Mutations in a minibinder modelled against the antitoxin HicB

The surface of the antitoxin HicB covered by this 64-residue minibinder comprises an exposed strand, the adjoining face of a sheet and a neighbouring helix. The binder's first strand pairs with the target strand, and its first helix lies across the sheet. All structures here are computed, and every statement about binding rests on a prediction rather than a measurement.

Target sequence: MRYPIKLKQDGKFFLVTFPDIPEAITQGEGEEQALHAAKEALETALDFYFEENRIVPSPSLLKRKQRYVELPVSLAAKVLLLNEMLRQKVRPAELARRLHTTPQEINRLTNIRHTSKIDGIADAMKALGKTLQISAANDLAA

Starting binder sequence: MRRRRERRRAWAIIFDGPDAEETVERLFEEYRRRSGNLTREDMEELKEELERAGIKVRIAEVRR

Computed backbone of the complex, before any changes:
């Protein structure tokens, strides 16, 4: 999951905004700090989506040489799970029942501050009728 | 009082309100230009100004 960003330079500072996540703005001194700040700001904004049970917007297609922030793979998997639960209107207790586990375990899978095993997320997706697919591609930043 | 100046800190603003992006962007840039190195106190003042404008705001210091 690669979210496009917009960088606006003001002297030595770069303001960063997200076309797909309008609620988040950050800045940094120099481009490198600004990109690091953008990653943290995106993850902070997603934390609110998870807390509020809101569908996380899908990233827009990247234009050639467009700057972006890539979500950690573990967080991207949690976003897919949250969004699928919300689309199907499946609450943690229902999903826990399907998986023969507790609602607390499901809440951990949809909490970006908890470390979750990828197979746990994949099993939850399968209980929703979805297959979590993994692929590797060449790095776009290269 | 000893000043402790790390490399300049980055701050994130998470806001809620229709058509607020331009206002948040403008004020964030203005505070950065005035202060040069935004403290938590500066960010709380920015938050208060945004809230007076009807924009719900949370601030977060960016971790290294």
């Amino acid at each position: 999951m690669r979210y496009p960003i917009k960088l606006k330079q003001d002297g030595k500072f770069f303001l960063v905004t997200f076309p797909d996540i309008p609620e988040a703005i950050t800045q940094g001194e120099g481009e490198e700090q600004a990109l690091h700040a953008a990653k943290e700001a995106l993850e902070t904004a997603l934390d609110f989506y998870f807390e509020e049970n809101r569908i996380v917007p899908s990233p827009s297609l990247l234009k050639r040489k467009q700057r972006y922030v890539e979500l950690p793979v573990s967080l991207a998997a949690k976003v897919l799970l949250l969004n699928e639960m919300l689309r199907q209107k499946v609450r943690p207790a229902e999903l826990a029942r399907r998986l023969h586990t507790t609602p607390q375990e499901i809440n951990r899978l949809t909490n970006i501050r908890h470390t979750s095993k990828i197979d746990g997320i994949a099993d939850a997706m399968k209980a929703l009728g979805k297959t979590l697919q993994i692929s590797a591609a060449n790095d776009l930043a290269a | 009082m000893r000043r402790r100046r790390e490399r300049r800190r980055a701050w994130a603003i998470i806001f809620d309100g229709p058509d607020a992006e331009e206002t948040v962007e403008r004020l964030f840039e203005e505070y950065r230009r005035r202060s040069g190195n935004l403290t938590r106190e500066d960010m709380e003042e920015l938050k208060e100004e945004l809230e007076r404008a009807g924009i719900k705001v949370r601030i977060a210091e960016v971790r290294r």

Each mutant is made from and compared with the current lead, initially the starting design. Residues belong to the binder unless identified as the target's.

The first mutant, Asn37Leu, alters a loop residue that has no steady contact with the target. It is predicted to bind more weakly and is set aside. The mutant cannot be placed reliably on HicB, and the contacts do not explain the loss.

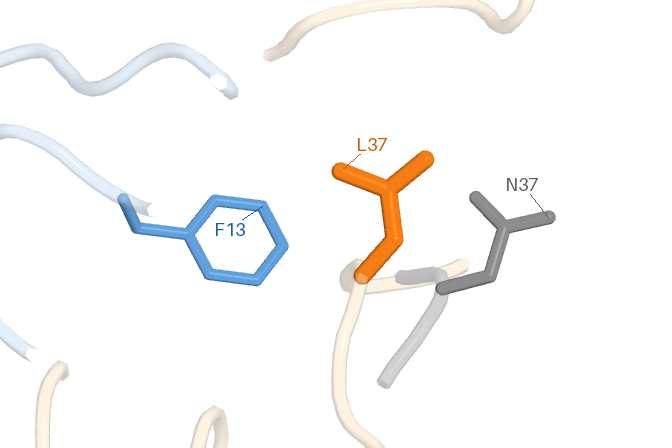
Asn37Leu is overlaid on the earlier design's pose near target Phe13, with the old side chain gray, the new one orange and the target blue. Dashes in these pictures mark polar contacts in a single prediction; the text counts only contacts that most of the models share.

Ile14Arg and Phe28Tyr come together. Ile14, on the first strand, rests against target Ala24, Thr44, Ala45 and Phe48, while Phe28, on the first helix, covers target Leu15, Ile25, Thr26 and Gln27. Predicted affinity is lower, and the binding geometry is uncertain. Both mutations put polar groups into largely nonpolar surroundings, so either could be responsible.

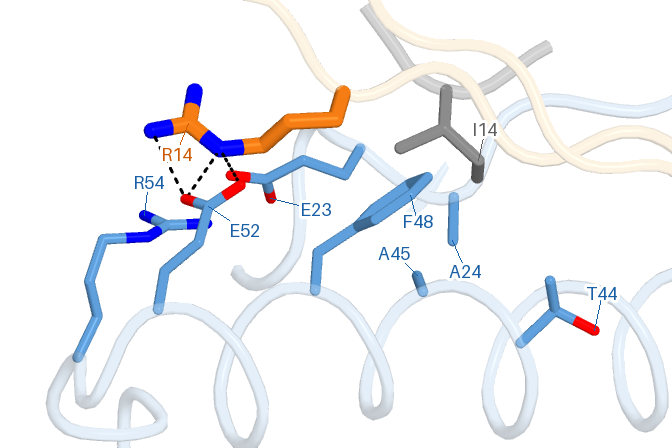
Ile14Arg is shown with target Ala24, Thr44, Ala45 and Phe48.

Ala10Val changes a loop residue that grazes target Gln27, Gly28, Gln33 and Ala37, and the accompanying Ile13Asn changes a strand residue whose backbone pairs with target Ile25. The combination is expected to hurt greatly, and no dependable complex emerges. Asparagine favors strands less than isoleucine does, and valine may crowd the loop, but the effects are not separated.

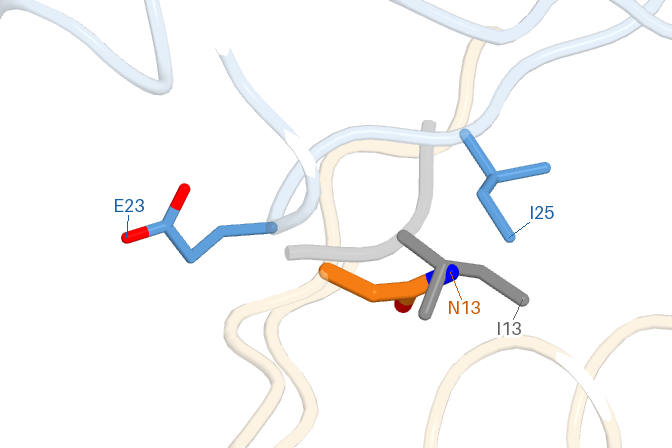
Ile13Asn is overlaid on the earlier pose beside target Glu23 and Ile25.

Phe28Gln, on its own, replaces the ring lying over target Leu15, Ile25, Thr26 and Gln27. This mutant is predicted to bind far more weakly, with no well-defined position on the target. A flexible amide probably cannot replace a broad nonpolar ring in covering this patch of sheet.

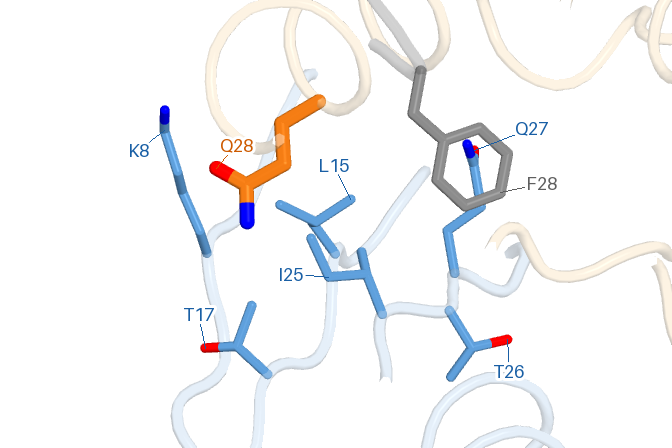
Phe28Gln is overlaid on the earlier pose with target Leu15, Ile25, Thr26 and Gln27.

Another mutant combines Phe15Met, Glu25Leu, Phe28Leu and Arg58Asn. Phe15 pairs its backbone with target Glu23 and touches target Pro22 and Ile25; Glu25 and Phe28 share target Leu15 and Ile25. Arg58, on the second strand, lies against target Phe48 and forms a salt bridge with target Glu51. Predicted affinity falls steeply, and the arrangement of the complex is unresolved. Loss of the Phe28 ring may contribute, although no single mutation can be blamed.

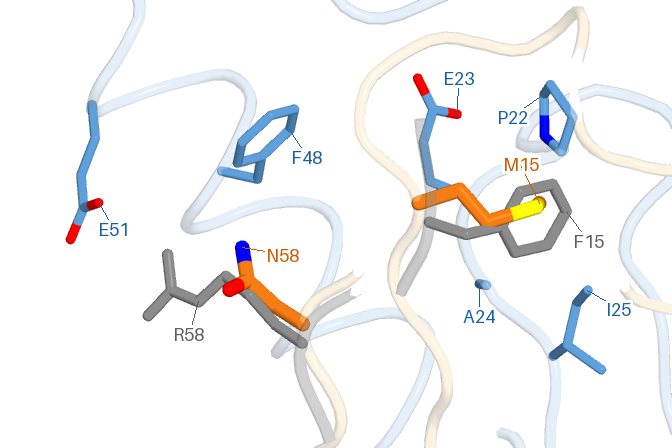
Phe15Met and Arg58Asn are shown with target Pro22, Glu23, Ile25, Phe48 and Glu51.

Arg8Lys alters a loop residue that touches target Phe13, forms a salt bridge with target Glu29 and makes a backbone hydrogen bond to target Gln33. Predicted binding is about the same, so the current lead stands. Lysine retains only the backbone bond, suggesting that the arginine's side-chain contacts add little.

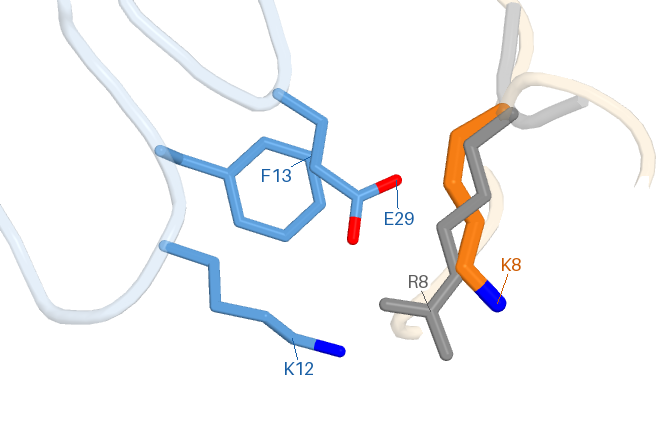
Arg8Lys appears beside target Lys12, Phe13 and Glu29.

Ile13Leu, Ile14Phe, Phe28Gln and Arg58His are introduced together. Ile13 pairs with target Ile25, Ile14 and Arg58 both meet target Phe48, and Phe28 covers the sheet. The mutant is predicted to bind much more weakly and has no reliable placement. Phe28Gln alone could account for this, so little is learned about the other mutations.

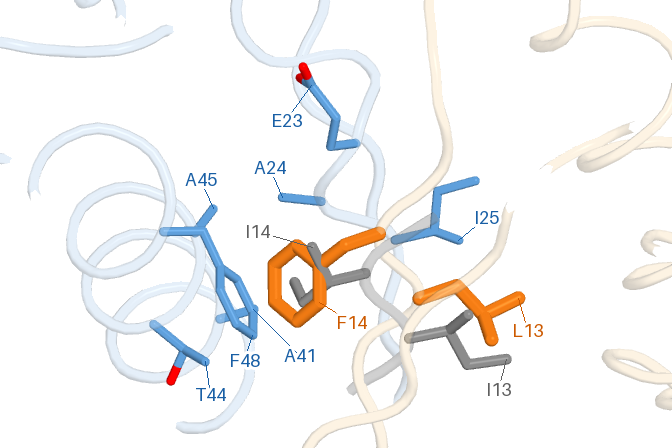
Ile14Phe and Ile13Leu are drawn with target Ala24, Ile25, Thr44, Ala45 and Phe48.

Ala12Ile is paired with Arg63Lys. Ala12 points from the first strand toward target Ala41, and the backbone of loop residue Arg63 hydrogen-bonds to target His36. Predicted affinity is far higher, and this mutant becomes the current lead. Ile12 reaches target Glu40 and Thr44 as well as Ala41, while the Lys63 backbone bonds to target His36 and Glu40. The larger, strand-favoring isoleucine plausibly fills space against the target helix, although its contribution is not isolated.

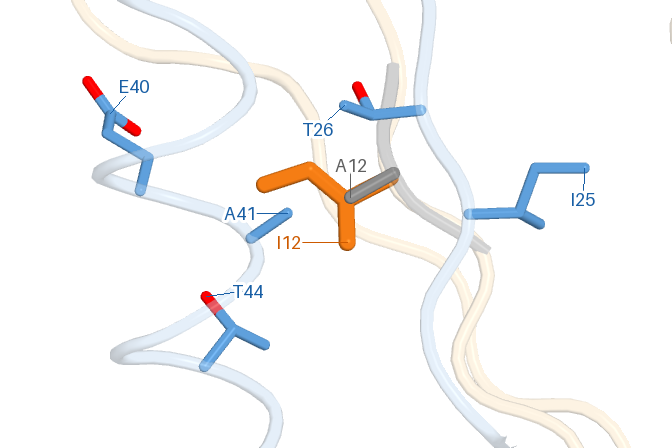
Ala12Ile is shown with target Thr26, Glu40, Ala41 and Thr44.

Glu29Gln neutralizes a helix residue that touches target Leu15, forms a salt bridge with target Lys8 and sits near target Asp10. The mutant is predicted to bind more tightly and is carried forward. Gln29 keeps the contact with target Leu15, and elsewhere Lys63 settles against target Glu40. Relief of repulsion from the aspartate may outweigh the lost salt bridge.

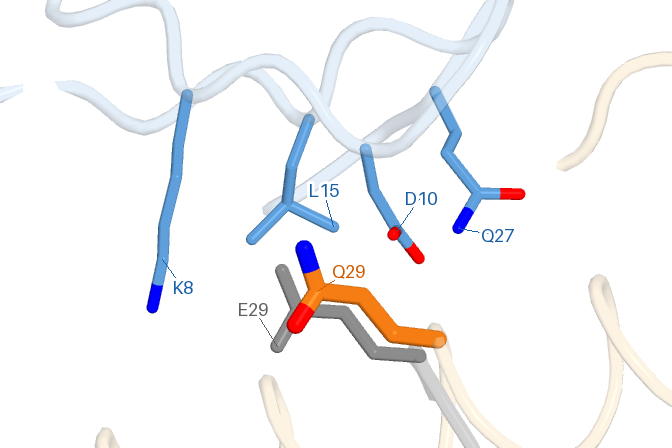
Glu29Gln appears with target Lys8, Asp10, Leu15 and Gln27.

Ala10Pro and Glu21Thr alter residues with only glancing contacts, Ala10 with target Gln27 and Gln33 and helix residue Glu21 with target Thr17. Together they are expected to hurt considerably. Pro10 presses against target Gln33 and Ala37, and Thr21 brushes target Pro22 and Ile25. However, Ile13 and Glu25 lose their packing against target Ile25, as does Lys63 against target Glu40. The rigid proline may shift the adjacent strand.

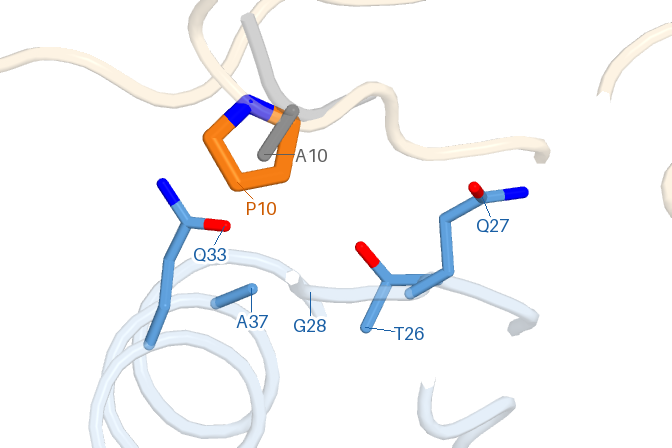
Ala10Pro is drawn with target Gln27, Gly28, Gln33 and Ala37.

The next mutant carries Phe15Val, Glu25Ala, Arg32Thr and Asn37Leu. In the current lead, Phe15 meets target Glu23 and Ile25, Glu25 meets target Leu15 and Ile25, helix residue Arg32 meets target Phe13 and Gln27, and Asn37 has no lasting partner. The set is expected to help, and all four mutations enter the current lead. Val15 preserves the backbone pairing with target Glu23, Ala25 makes only faint contact, and Thr32 still hydrogen-bonds to target Gln27. Both Thr32 and Leu37 rest on target Phe13. Elsewhere, Glu21 gains packing against target Pro22 and Arg33 against target Asp10, while Arg8 loses its bonds to the target and its proximity to the like-charged target Lys12. Since Asn37Leu alone lowers predicted affinity in the starting design, its effect may depend on its neighbours; perhaps the shorter Thr32 makes room for it.

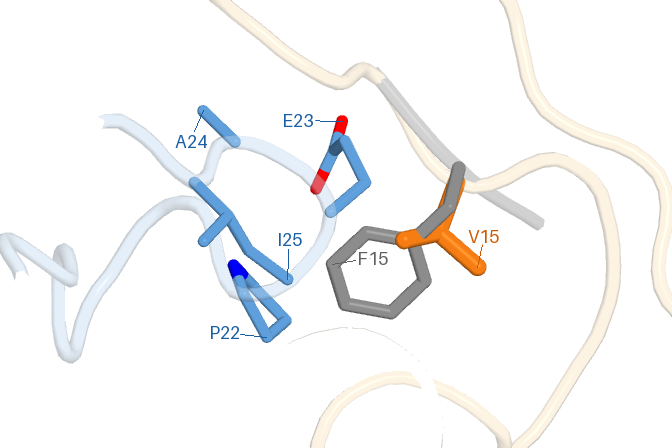
Phe15Val is shown with target Pro22, Glu23, Ala24 and Ile25.

Glu21Thr is then made alone, replacing a side chain that now lies against target Pro22. Predicted affinity is essentially unchanged, and the mutation is not kept. Thr21 hydrogen-bonds to the backbone of target Pro22 and touches target Ile25, and Val15, Pro18 and Ala25 also gain contacts, without evident benefit. This points to proline as the likelier cause of the earlier paired loss, although the background differs.

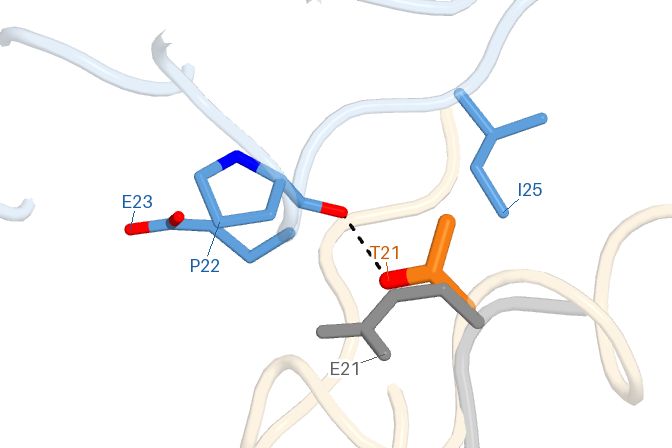
Glu21Thr appears beside target Pro22, Glu23 and Ile25.

Glu21Val and Ala25Phe replace the glutamate on target Pro22 and the alanine that skims target Leu15 and Ile25. The pair is expected neither to help nor to hurt, and the current lead is retained. Val21 stays on target Pro22, while Phe25 spreads over target Lys8, Leu15, Thr17 and Ile25. These helix positions seem tolerant, and added contact here need not raise predicted affinity.

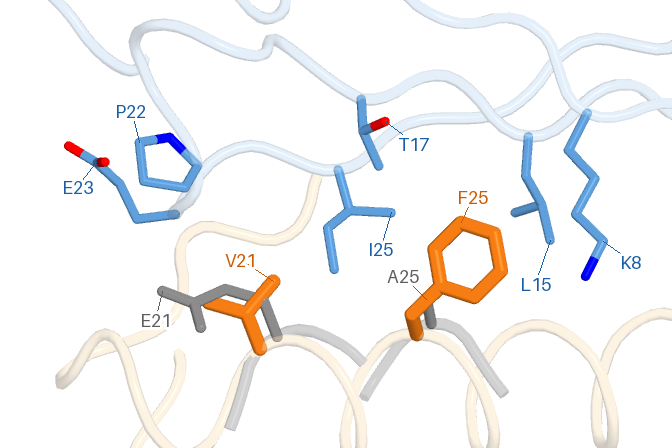
Ala25Phe and Glu21Val are drawn with target Lys8, Leu15, Thr17, Pro22 and Ile25.

Ile12Tyr is combined with Arg33Gln, Leu37Arg and Lys63Arg. Ile12 sits against the target helix, Arg33 forms a salt bridge with target Asp10, Leu37 touches target Phe13, and the Lys63 backbone bonds to target His36 and Glu40. The mutant is predicted to bind far more weakly. Tyr12 adds contact with target Thr26 and a hydrogen bond to target Thr44, and Arg63 forms a salt bridge with target Glu40 but approaches target Arg113. Gln33 trades the salt bridge for a hydrogen bond, Arg37 finds no steady partner, and Thr32 loses its bond to target Gln27. These losses, or strain from the bulky tyrosine, may outweigh the gains.

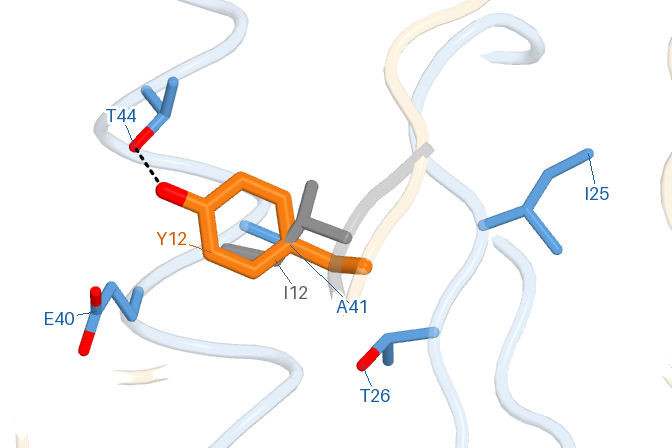
Ile12Tyr is shown with target Thr26, Glu40, Ala41 and Thr44.

Ile12Gly and Phe28Tyr change, respectively, the residue against target Glu40, Ala41 and Thr44 and the ring over target Leu15 and Ile25. Predicted affinity is much lower, and the binder's position becomes uncertain. Glycine removes the side chain and tends to loosen strands, while the tyrosine hydroxyl may be hard to bury; either could contribute.

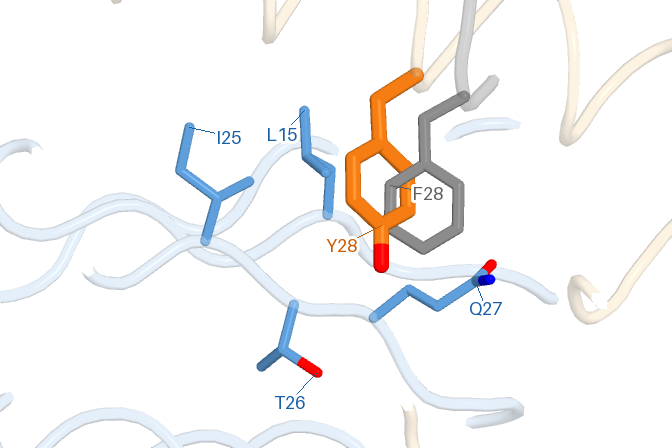
Phe28Tyr appears with target Leu15, Ile25, Thr26 and Gln27.

Trp11Asn, Val24Lys, Thr32Leu and Lys63Asn are made together. The backbones of Trp11 and Lys63 bond to target Thr26 and the target helix, respectively; Val24 rests on target Ile25, and Thr32 engages target Phe13 and Gln27. The set is expected to hurt severely, and its new contacts cannot be assigned. Possible causes include a charge beside the nonpolar target Ile25 and loss of the threonine hydroxyl.

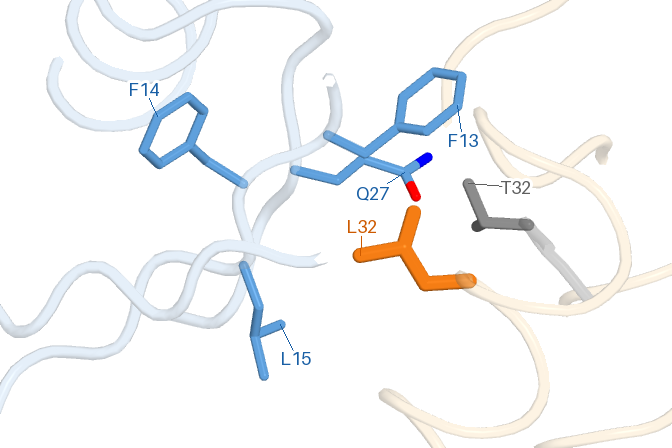
Thr32Leu is drawn with target Phe13, Leu15 and Gln27.

A further mutant contains Ile12Ala, Ile13Phe, Arg58Met and Arg64Phe. Ile12 meets the target helix, Ile13 pairs with target Ile25, Arg58 lies on target Phe48 with a salt bridge now to target Glu52, and Arg64 scarcely reaches target His36. Predicted binding is far weaker, with no trustworthy model of the complex. The return to alanine may reopen space against the helix, though the lost salt bridge or the other mutations could also matter.

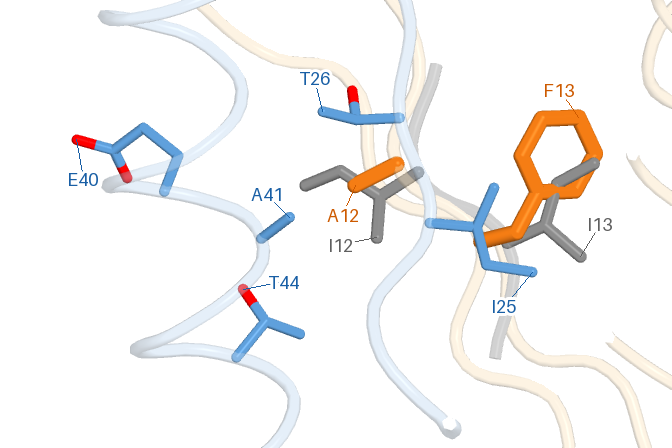
Ile12Ala and Ile13Phe are shown with target Ile25, Glu40, Ala41 and Thr44.

Ile12Met, Phe28Leu, Thr32Phe and Arg64Met alter, in that order, the packing around target Ala41, the cover over target Leu15 and Ile25, the hydrogen bond to target Gln27 and a marginal contact with target His36. Predicted affinity drops sharply, and no clear binding mode is found. The result is consistent with shape mattering at positions 12 and 28, since both remain nonpolar, but it isolates neither.

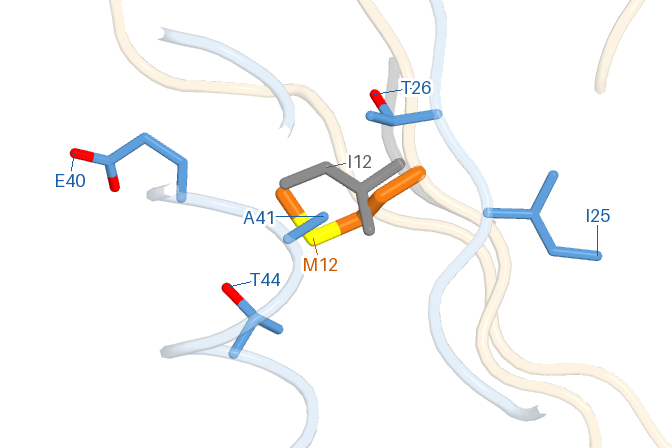
Ile12Met appears with target Thr26, Glu40, Ala41 and Thr44.

Ile14Ala is combined with Glu21Asn, Ala25Glu and Gln29Asp. Ile14 sits among target Ala24, Thr44, Ala45 and Phe48, Glu21 touches target Pro22, and Gln29 and, faintly, Ala25 touch target Leu15. This mutant is predicted to bind much more weakly. Ala14 reaches only target Phe48, Asn21 stays on target Pro22, and Glu25 meets target Leu15 and Thr17. Asp29 forms a salt bridge with target Lys8, but Arg33 loses its own with target Asp10 and lies near that lysine. An underfilled pocket at position 14 and renewed negative charge at position 29 are both plausible causes.

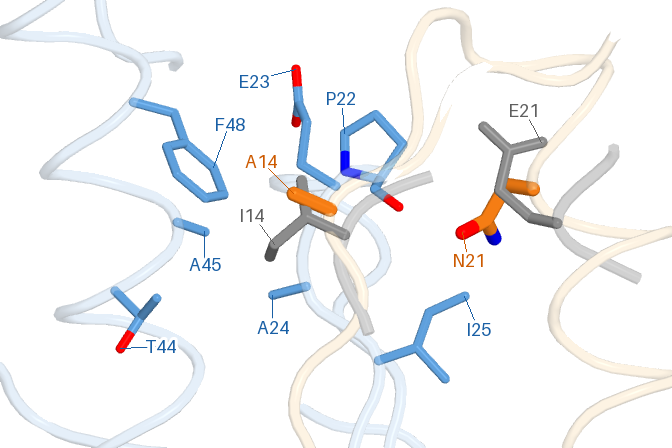
Ile14Ala and Glu21Asn are drawn with target Pro22, Ala24, Thr44, Ala45 and Phe48.

The best design overall carries Ala12Ile, Phe15Val, Glu25Ala, Glu29Gln, Arg32Thr, Asn37Leu and Arg63Lys. It is predicted to bind far more tightly than the starting design, and its interface is modelled with confidence.

Final binder sequence: MRRRRERRRAWIIIVDGPDAEETVARLFQEYTRRSGLLTREDMEELKEELERAGIKVRIAEVKR

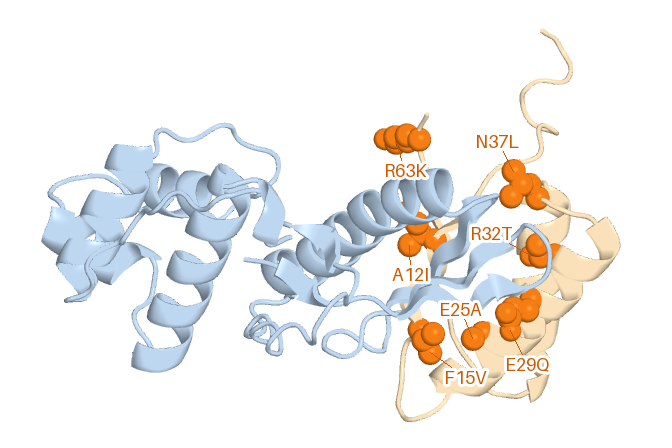
The whole final complex is shown with the target pale blue, the binder pale orange and side chains that differ from the start as orange spheres.

The predictions favor a binder whose residues 11 to 15 form a strand hydrogen-bonded through its backbone to target Glu23, Ile25 and Thr26, with branched nonpolar isoleucines at positions 12 and 14 against the target helix. Over the target sheet they favor the aromatic Phe28, flanked by nonpolar Val24 and neutral Gln29. Around this core, the best model places a short polar Thr32 at target Gln27, Leu37 on target Phe13, and positively charged Arg33 and Arg58 at target Asp10 and Glu52. Positions 8, 21 and 25 appear more permissive. Single mutations argue against replacing the Phe28 ring with a polar amide and against glutamate at position 29. Less directly, combined mutants argue against proline at position 10, tiny or very bulky side chains at 12 and 14, and positive charge at 14, 24 or 37.